# Varying an antibody Fv against flavin reductase

Our target is flavin reductase from Actinomycetota: MIEHGPVLPVWLCAGCAAPWPCATRRHELLQEYVASPIALALYMGSYYVSASQDMSWAPAGTLHRRFLGWLR

Our starting Fv, with VH and VL each numbered sequentially: VH: QVQLVQSGAEVKKPGASVKVSCKASGYISIYTLFNWMRQAPGQGLEWMGWINRKNLKTTYADKFQGRVTFTLDTSISTAYMELSRLRSDDTAVYYCARLDLASPTAAFDYWGQGTLVTVSS VL: DVVMTQSPLSLPVTLGQPASISCRSSQSFLEEYDFDPLHWYLQKPGQSPQLLIYLVSRRASGVPDRFSGSGSGTDFTLKISRVEAEDVGVYYCMQEPGSLYTFGQGTKLEIK

Predicted complex (target, then binder):
Amino acid sequence: MIEHGPVLPVWLCAGCAAPWPCATRRHELLQEYVASPIALALYMGSYYVSASQDMSWAPAGTLHRRFLGWLR
Amino acid sequence: QVQLVQSGAEVKKPGASVKVSCKASGYISIYTLFNWMRQAPGQGLEWMGWINRKNLKTTYADKFQGRVTFTLDTSISTAYMELSRLRSDDTAVYYCARLDLASPTAAFDYWGQGTLVTVSS
Amino acid sequence: DVVMTQSPLSLPVTLGQPASISCRSSQSFLEEYDFDPLHWYLQKPGQSPQLLIYLVSRRASGVPDRFSGSGSGTDFTLKISRVEAEDVGVYYCMQEPGSLYTFGQGTKLEIK
Repeated sequence: MIEHGPVLPVWLCAGCAAPWPCATRRHELLQEYVASPIALALYMGSYYVSASQDMSWAPAGTLHRRFLGWLR
Repeated sequence: QVQLVQSGAEVKKPGASVKVSCKASGYISIYTLFNWMRQAPGQGLEWMGWINRKNLKTTYADKFQGRVTFTLDTSISTAYMELSRLRSDDTAVYYCARLDLASPTAAFDYWGQGTLVTVSS
Repeated sequence: DVVMTQSPLSLPVTLGQPASISCRSSQSFLEEYDFDPLHWYLQKPGQSPQLLIYLVSRRASGVPDRFSGSGSGTDFTLKISRVEAEDVGVYYCMQEPGSLYTFGQGTKLEIK
């Protein structure tokens, strides 16, 4: 289990309780995918879809920024 | 039904330490944060920090860093708060509360009954 | 870092009349959380605090519908449409900025 993984349905970080993806997780992912930014976008895109289903009340633009806006 | 039961009242002298227990009964998920608050007589609530049930990591409010220690005995579902080098202004009712990261409430939904700690010179 | 400011700090109310309590945060956490992580607690005389409203406007289990919450960003309000005797106590707002939790000073509601 990744220590900084998401806890559903509010998508808080299991390790630090911040909104997921937390700063630590974003850093880990950017390092892991340094050679493959398209793969990271696909990885985060799958989580964005799942989060949209759990947090259907949240504005889509806000969730998009949270899950995808820190990429690149 | 979740219930948090705390240890009884304590009277301490300045410079001593106190350890308050908080025993949880009912379903306690692995994603539970055990939080501690205090309330001095006639004053408002003050958050002290939490311990994460999953990884046993702690977060302390800056004011208490260096004087407070949270521990958790998962085998008996009991959280502990120890405050050292007590001063008279540490006289307060101390509360534990749970926050379950997996709960849609994402708030302190269950509180202990409180433990009065009196520090008298 | 985050300061939660409540007003009024003392609120005498005539039984059956409405009451309104304001809570202001020194900064907004809406962008980080995609929601406002703002909660209200009631501490009745001689009791532990109890969760009243979570996530701005959602009533906790067993909380009557005369309680409502509203607001966004930095300004939040708790309203009681008709105050009853059992509503006396101290009301606290709380926000959870970056996994650190901060309470307002409290608003003492009394029947005059």

Every structure and outcome here is a computer prediction, and none has been measured.

## Step 1

We begin with VH Leu33 to Gly, VH Asn55 to Ile and VL Glu32 to Arg. The old residues only graze the target: the leucine at Ala17, the asparagine at Glu3 and Gly15, the glutamate at Pro19 and Arg66.

With these mutations, the binder likely ranks far below the running best, our starting design. No reliable pose emerges. An arginine near target Arg66 may be repelled, but we cannot single out a culprit. We keep the start.

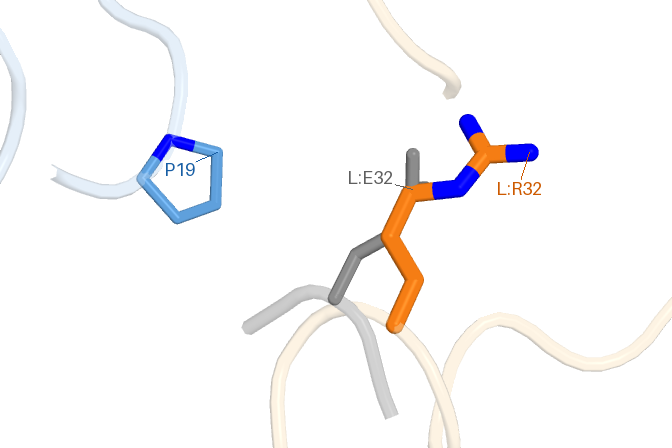
VL Glu32 to Arg is overlaid on the earlier pose, with the old side chain gray, the new one orange and target Pro19 blue. In every panel, a dashed line is a polar contact in that particular model; the text follows the consensus of the predictions, so the two can differ.

## Step 2

Next, take VH Lys54 to Tyr, in CDR-H2. The lysine just brushes target Ala14.

This mutation is predicted to be favorable for binding. The tyrosine lies against target Met1, Glu3 and Ala14 and hydrogen-bonds to the Ile2 backbone, while VH Asn55 gains a hydrogen bond to target Glu3. A rigid ring probably gives the target's N-terminus a better resting surface than a flexible lysine. We carry it forward.

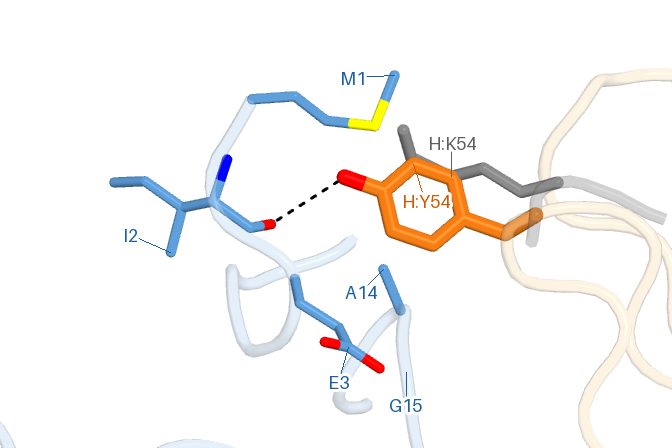
VH Lys54 to Tyr appears with target Met1, Ile2, Glu3, Ala14 and Gly15.

## Step 3

Now we change both third loops: VH Ala102 to Phe and VL Ser99 to Val. The alanine lightly touches target Val7, Leu8 and Pro9, and the serine target Cys16 and Ala17.

In the prediction, this variant looks like a much worse binder than the running best. It cannot be placed with confidence. Either position may be short of room, and we keep neither mutation.

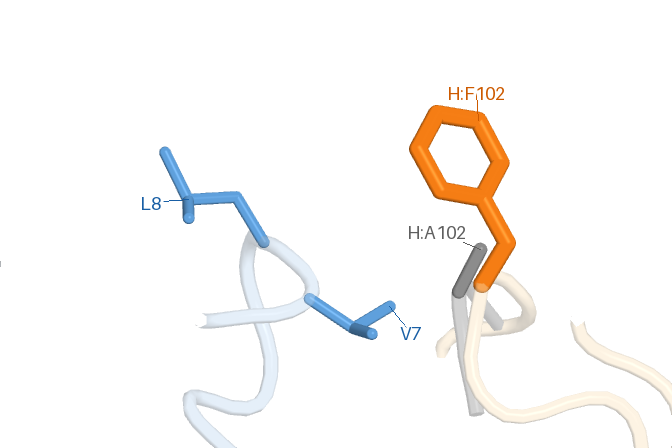
VH Ala102 to Phe appears beside target Val7 and Leu8.

## Step 4

Here we pair VL Asp34 to Ile with VL Ser99 to Leu. The aspartate, in CDR-L1, hydrogen-bonds to target Thr62 and the Leu63 backbone and forms a salt bridge with Arg66. The serine skims target Cys16 and Ala17.

The computed effect on binding is strongly detrimental, and there is no dependable pose. Both mutations put hydrophobic bulk where a small polar group sat, so either could be responsible. We drop both.

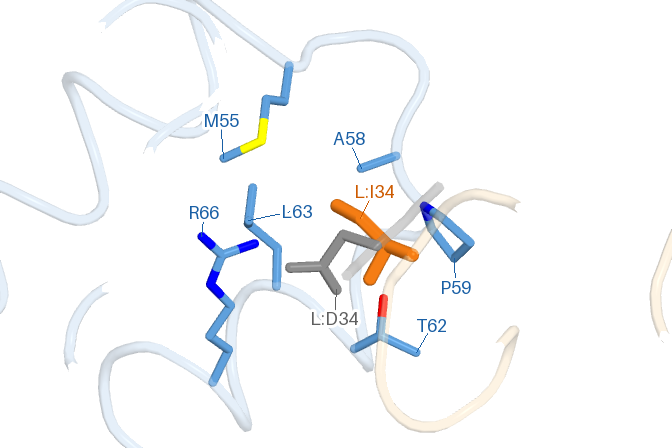
VL Asp34 to Ile is overlaid on the earlier pose near target Thr62, Leu63 and Arg66.

## Step 5

Consider three VL mutations: Phe35 to Gly, Pro37 to Phe and Arg58 to Lys. The phenylalanine rests on target Val10 and Trp57, the proline has no lasting contact, and the arginine, in CDR-L2, grazes target Trp57.

As for this trio, the modelled binder ends up binding better. VL Phe37 packs against target Val10 and Leu12, VL Gly35 only brushes target Trp57, and VL Lys58 has no steady partner. VL Asp34 adds a backbone hydrogen bond to target Trp57, and VH Asn55 settles against target Glu3. Moving the ring along CDR-L1 may suit this hydrophobic patch, though no mutation is tested alone. All three go forward.

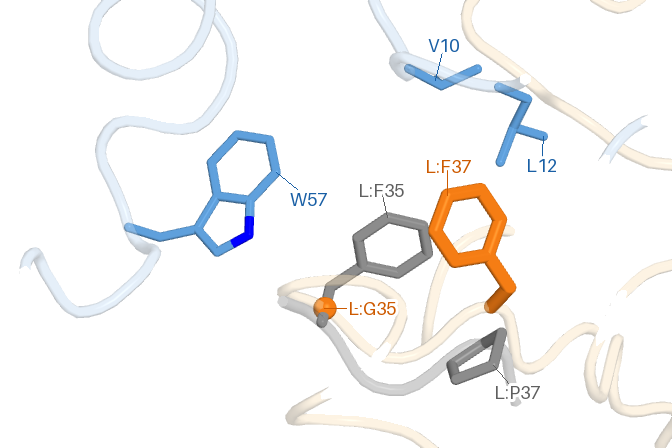
VL Phe35 to Gly and Pro37 to Phe appear with target Val10, Leu12 and Trp57.

## Step 6

Next come VH Pro104 to Thr, VL Asp34 to Asn and VL Phe37 to Ile. On the target, the proline contacts Pro9, the phenylalanine Val10 and Leu12, and the aspartate Trp57, Ala58, Thr62, Leu63 and Arg66.

With these mutations, the binder likely ranks below the running best. The asparagine hydrogen-bonds to target Thr62 and Arg66, but the threonine and isoleucine make only glancing contacts. Thinner hydrophobic packing is a plausible cost. The running best stands.

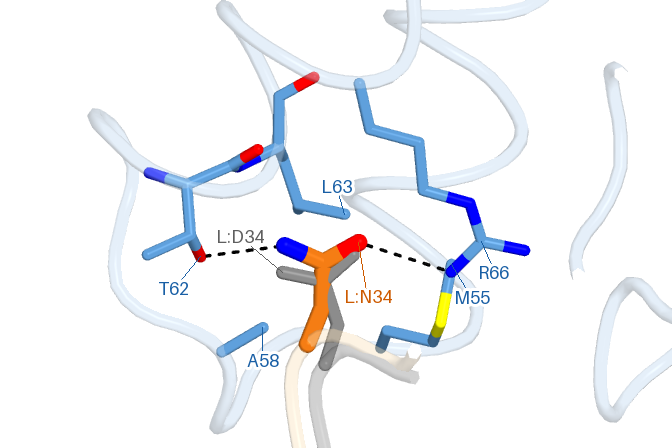
VL Asp34 to Asn appears among target Ala58, Thr62, Leu63 and Arg66.

## Step 7

What about VH Asn52 to Gln? This CDR-H2 asparagine hydrogen-bonds to the backbone of target Ala14 and Gly15.

The mutation is predicted to be highly unfavorable for binding. Glutamine keeps only the Ala14 bond, and VH Tyr54 loses its hold on target Ile2, Glu3 and Ala14. New VL contacts with target Pro19 and Trp57 do not compensate. One extra methylene probably pushes a closely fitted loop out of register, so asparagine stays.

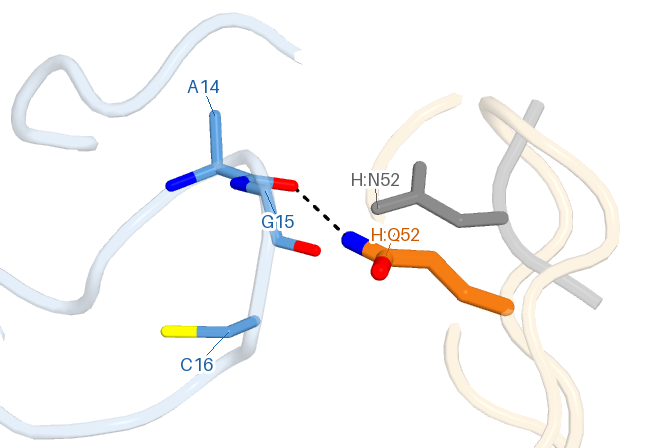
VH Asn52 to Gln appears against target Ala14, Gly15 and Cys16.

## Step 8

In the same loop, we have VH Lys57 to Arg. The lysine forms a salt bridge with target Glu3.

As modelled, the variant looks like neither a better nor a worse binder than the running best. Arginine makes the same bridge, so either positive group apparently serves. We stay with lysine.

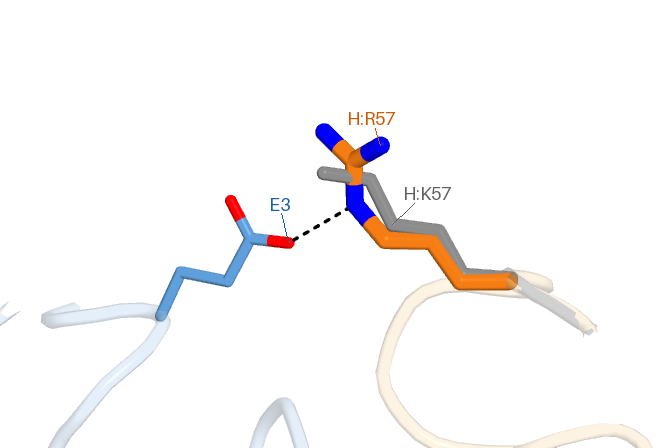
VH Lys57 to Arg appears with target Glu3.

## Step 9

Now try VH Ala102 to Gly, removing a methyl group from the residue that skims target Val7, Leu8 and Pro9.

The computed effect on binding is neutral. Glycine makes the same faint contacts, which suggests that the methyl contributes little. We retain alanine.

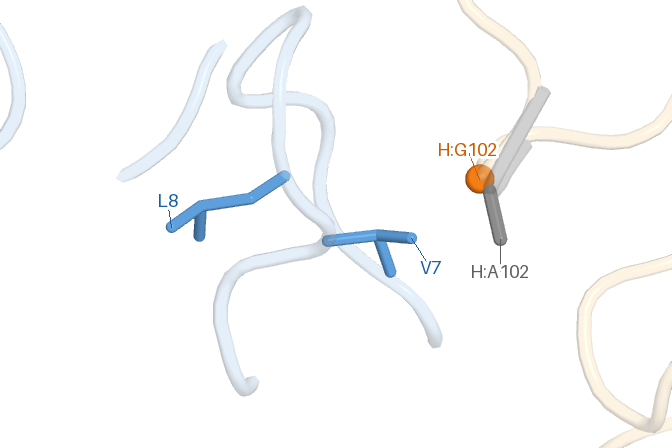
VH Ala102 to Gly appears beside target Val7 and Leu8.

## Step 10

VL Glu31 to Arg reverses a charge in CDR-L1, where the glutamate forms a salt bridge with target Arg65.

As for this reversal, the binder is expected to end up binding about as well as before. The arginine finds no steady partner, and a few other contacts lapse. But VL Phe37 reaches target Pro19, and VL Leu55 and Lys58 reach target Trp57. Those gains may offset the losses, or the bridge may be worth little. Glutamate stays.

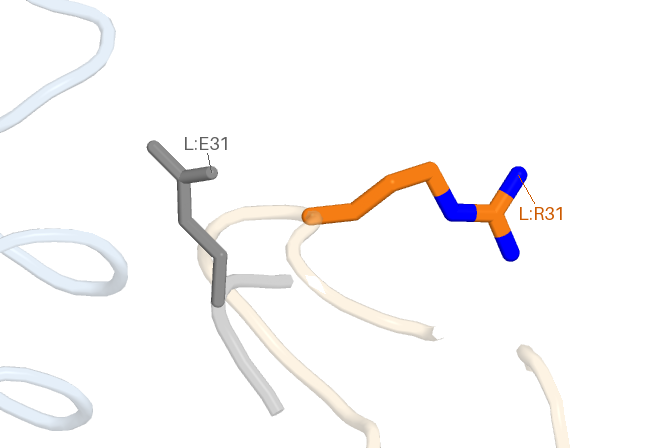
VL Glu31 to Arg is shown with the old binder overlaid on the new pose and no target residue close enough to draw.

## Step 11

Here are three VH mutations: Tyr31 to Ser, Trp50 to Tyr and Asn52 to Leu. On the target, the tyrosine covers Val7 and Ala14, the tryptophan covers Cys16, and the asparagine bonds to the Ala14 and Gly15 backbone.

With these mutations, the binder likely ranks far below the running best. We get no trustworthy pose. Shrinking two aromatics while removing the amide probably takes away too much at once, and we discard the set.

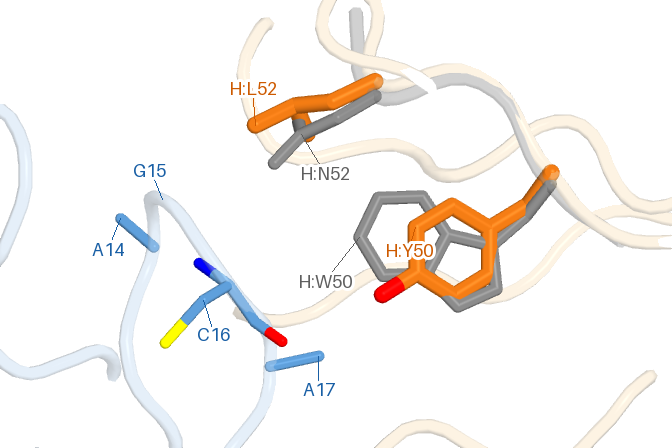
VH Asn52 to Leu and Trp50 to Tyr are overlaid on the earlier pose by target Ala14 through Ala17.

## Step 12

Now combine VH Tyr31 to Phe, VH Asn55 to Arg and VL Asp34 to Thr. On the target, the tyrosine meets Val7 and Ala14, the asparagine bonds to Glu3 and Gly15, and the aspartate bonds to Trp57, Thr62 and Arg66.

The combination is predicted to be very unfavorable for binding, and its pose is uncertain. Arginine may be too long for the asparagine's niche, or threonine, branched near the backbone like isoleucine, may fit CDR-L1 poorly. We cannot tell, and none goes forward.

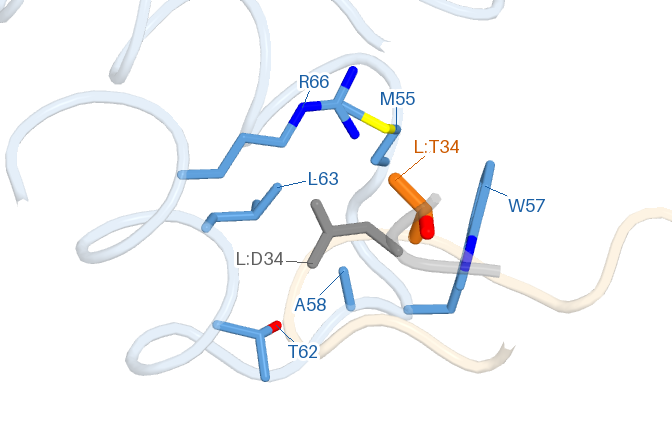
VL Asp34 to Thr is overlaid on the earlier pose near target Trp57, Thr62, Leu63 and Arg66.

## Step 13

Back in CDR-H3, take VH Ser103 to Trp. The serine just reaches target Val10.

In the prediction, this variant looks like a worse binder than the running best. The tryptophan makes no lasting target contact. Its bulk may disturb the loop, but the contacts alone do not explain the drop. Serine stays.

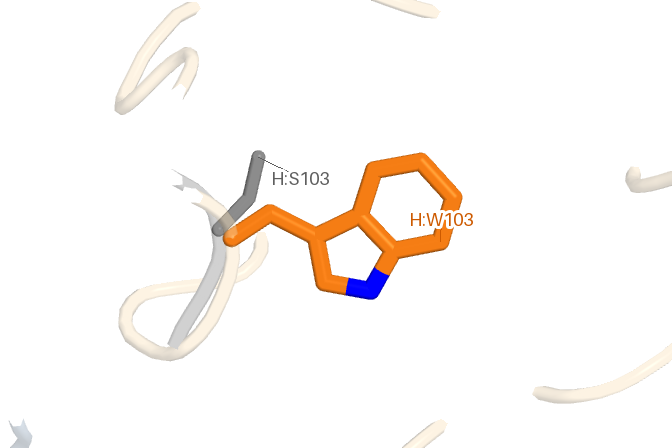
VH Ser103 to Trp appears with no target residue close enough to draw.

## Step 14

We return to VH Ala102 to Phe, this time alone. Recall that the alanine grazes target Val7, Leu8 and Pro9.

The computed effect on binding is severely detrimental, with no reliable pose. So this mutation could account for step 3 by itself. Since glycine is tolerated, the light contact probably marks a tight space with no room for a ring. We keep alanine.

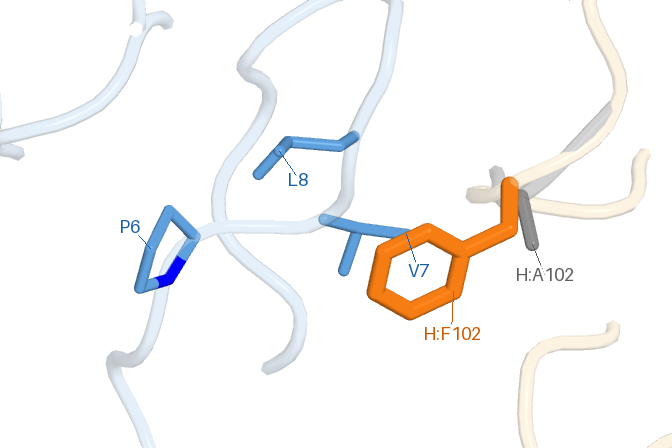
VH Ala102 to Phe is overlaid on the earlier pose by target Pro6, Val7 and Leu8.

## Step 15

On either side of that alanine, we try VH Leu101 to Phe and VH Ser103 to Asp. The leucine nestles among target Val7, Leu12, Ala14 and Ala17, and the serine brushes target Val10.

As for this pair, the modelled binder ends up binding far worse. It has no convincing pose. The ring may overfill the leucine's pocket, or the charge may sit badly beside a nonpolar surface. We take neither.

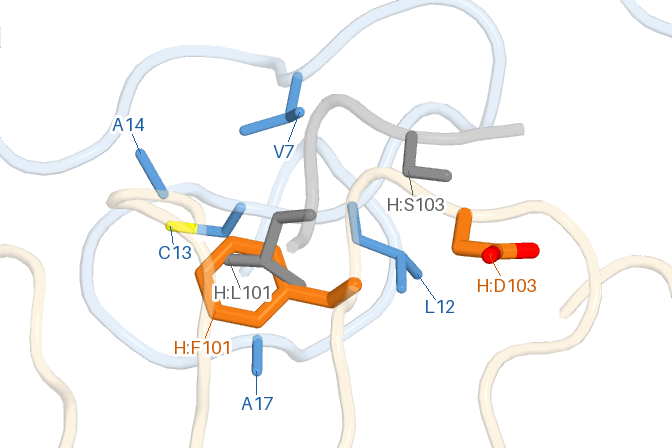
VH Leu101 to Phe and Ser103 to Asp appear with target Val7, Leu12, Ala14 and Ala17.

## Step 16

Consider VL Asp34 to Trp with VL Glu96 to Met. The aspartate contacts target Trp57, Ala58, Thr62 and Leu63 and pairs with Arg66. The glutamate, in CDR-L3, hardly reaches target Leu12.

The binder with both mutations is a stronger predicted hit than the running best. The tryptophan lies on a different patch, target Ala18 and Pro19, and the methionine has no steady contact. VL Tyr33 trades packing against target Leu12 for Arg65 and Arg66, and VL Asp36 meets target Trp57. So the aspartate's salt bridge is dispensable here. The gain could come from a rearranged CDR-L1 or from removing a charge near target Leu12. Both mutations go forward.

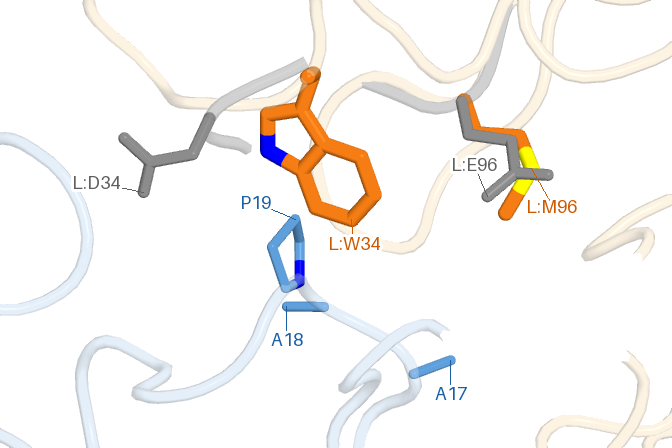
VL Asp34 to Trp and Glu96 to Met appear by target Ala17, Ala18 and Pro19, with the old binder overlaid on the new pose.

## Step 17

Now take VL Trp34 to Gly, removing the ring that rests on target Ala18 and Pro19.

With this mutation, the binder likely ranks above the running best. Glycine makes a backbone hydrogen bond to target Thr62, VL Leu30 packs against target Pro59 and Thr62, and VL Glu31 regains its bridge to target Arg65. The packing just gained by VL Tyr33 and Asp36 disappears. Glycine probably lets the loop settle against the target's helix, and we keep it.

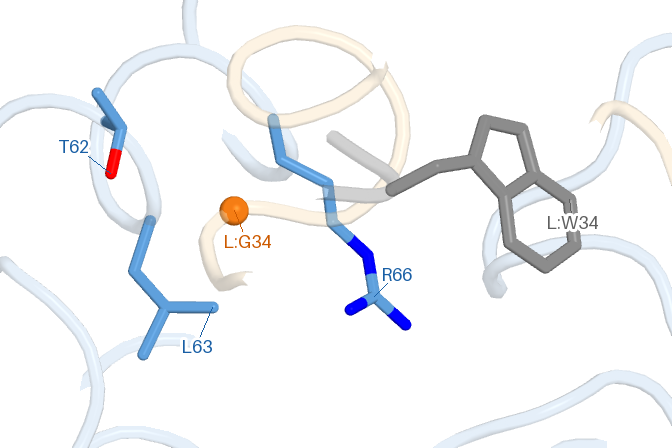
VL Trp34 to Gly appears by target Thr62, Leu63 and Arg66, with the old binder overlaid on the new pose.

## What this target wants

The best design overall comes from step 17 and is predicted to bind far better than the start. It carries VH Tyr54 and VL Gly34, Gly35, Phe37, Lys58 and Met96.

Here is its sequence: VH: QVQLVQSGAEVKKPGASVKVSCKASGYISIYTLFNWMRQAPGQGLEWMGWINRYNLKTTYADKFQGRVTFTLDTSISTAYMELSRLRSDDTAVYYCARLDLASPTAAFDYWGQGTLVTVSS VL: DVVMTQSPLSLPVTLGQPASISCRSSQSFLEEYGGDFLHWYLQKPGQSPQLLIYLVSKRASGVPDRFSGSGSGTDFTLKISRVEAEDVGVYYCMQMPGSLYTFGQGTKLEIK

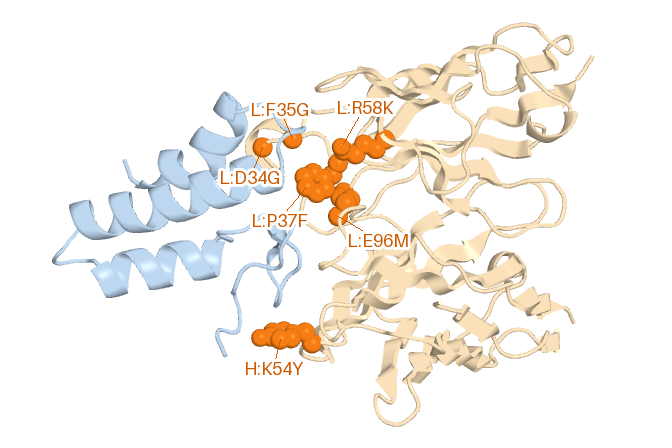
The whole final complex shows the target in pale blue, the binder in pale orange and side chains that differ from the start as orange spheres.

So what do the predictions favor? In CDR-H2, they favor an aromatic VH Tyr54 against the target's N-terminus and short amides, VH Asn52 and Asn55, along the target backbone at Ala14 and Gly15. Single mutations support VH positions 52 and 54 most directly.

Across the target's nonpolar stretch from Val7 to Pro19, they favor fitted hydrophobic packing from VH Tyr31, Trp50, Leu101 and Pro104 and VL Tyr33 and Phe37, with a small polar VL Ser99 bonding to the backbone. Here our evidence is contacts and combined mutations. By the target's helix, they favor glycine at VL position 34, while the salt bridges there appear negotiable.

And they advise against lengthening VH Asn52 or putting large rings at VH positions 102 and 103, where small side chains are preferred.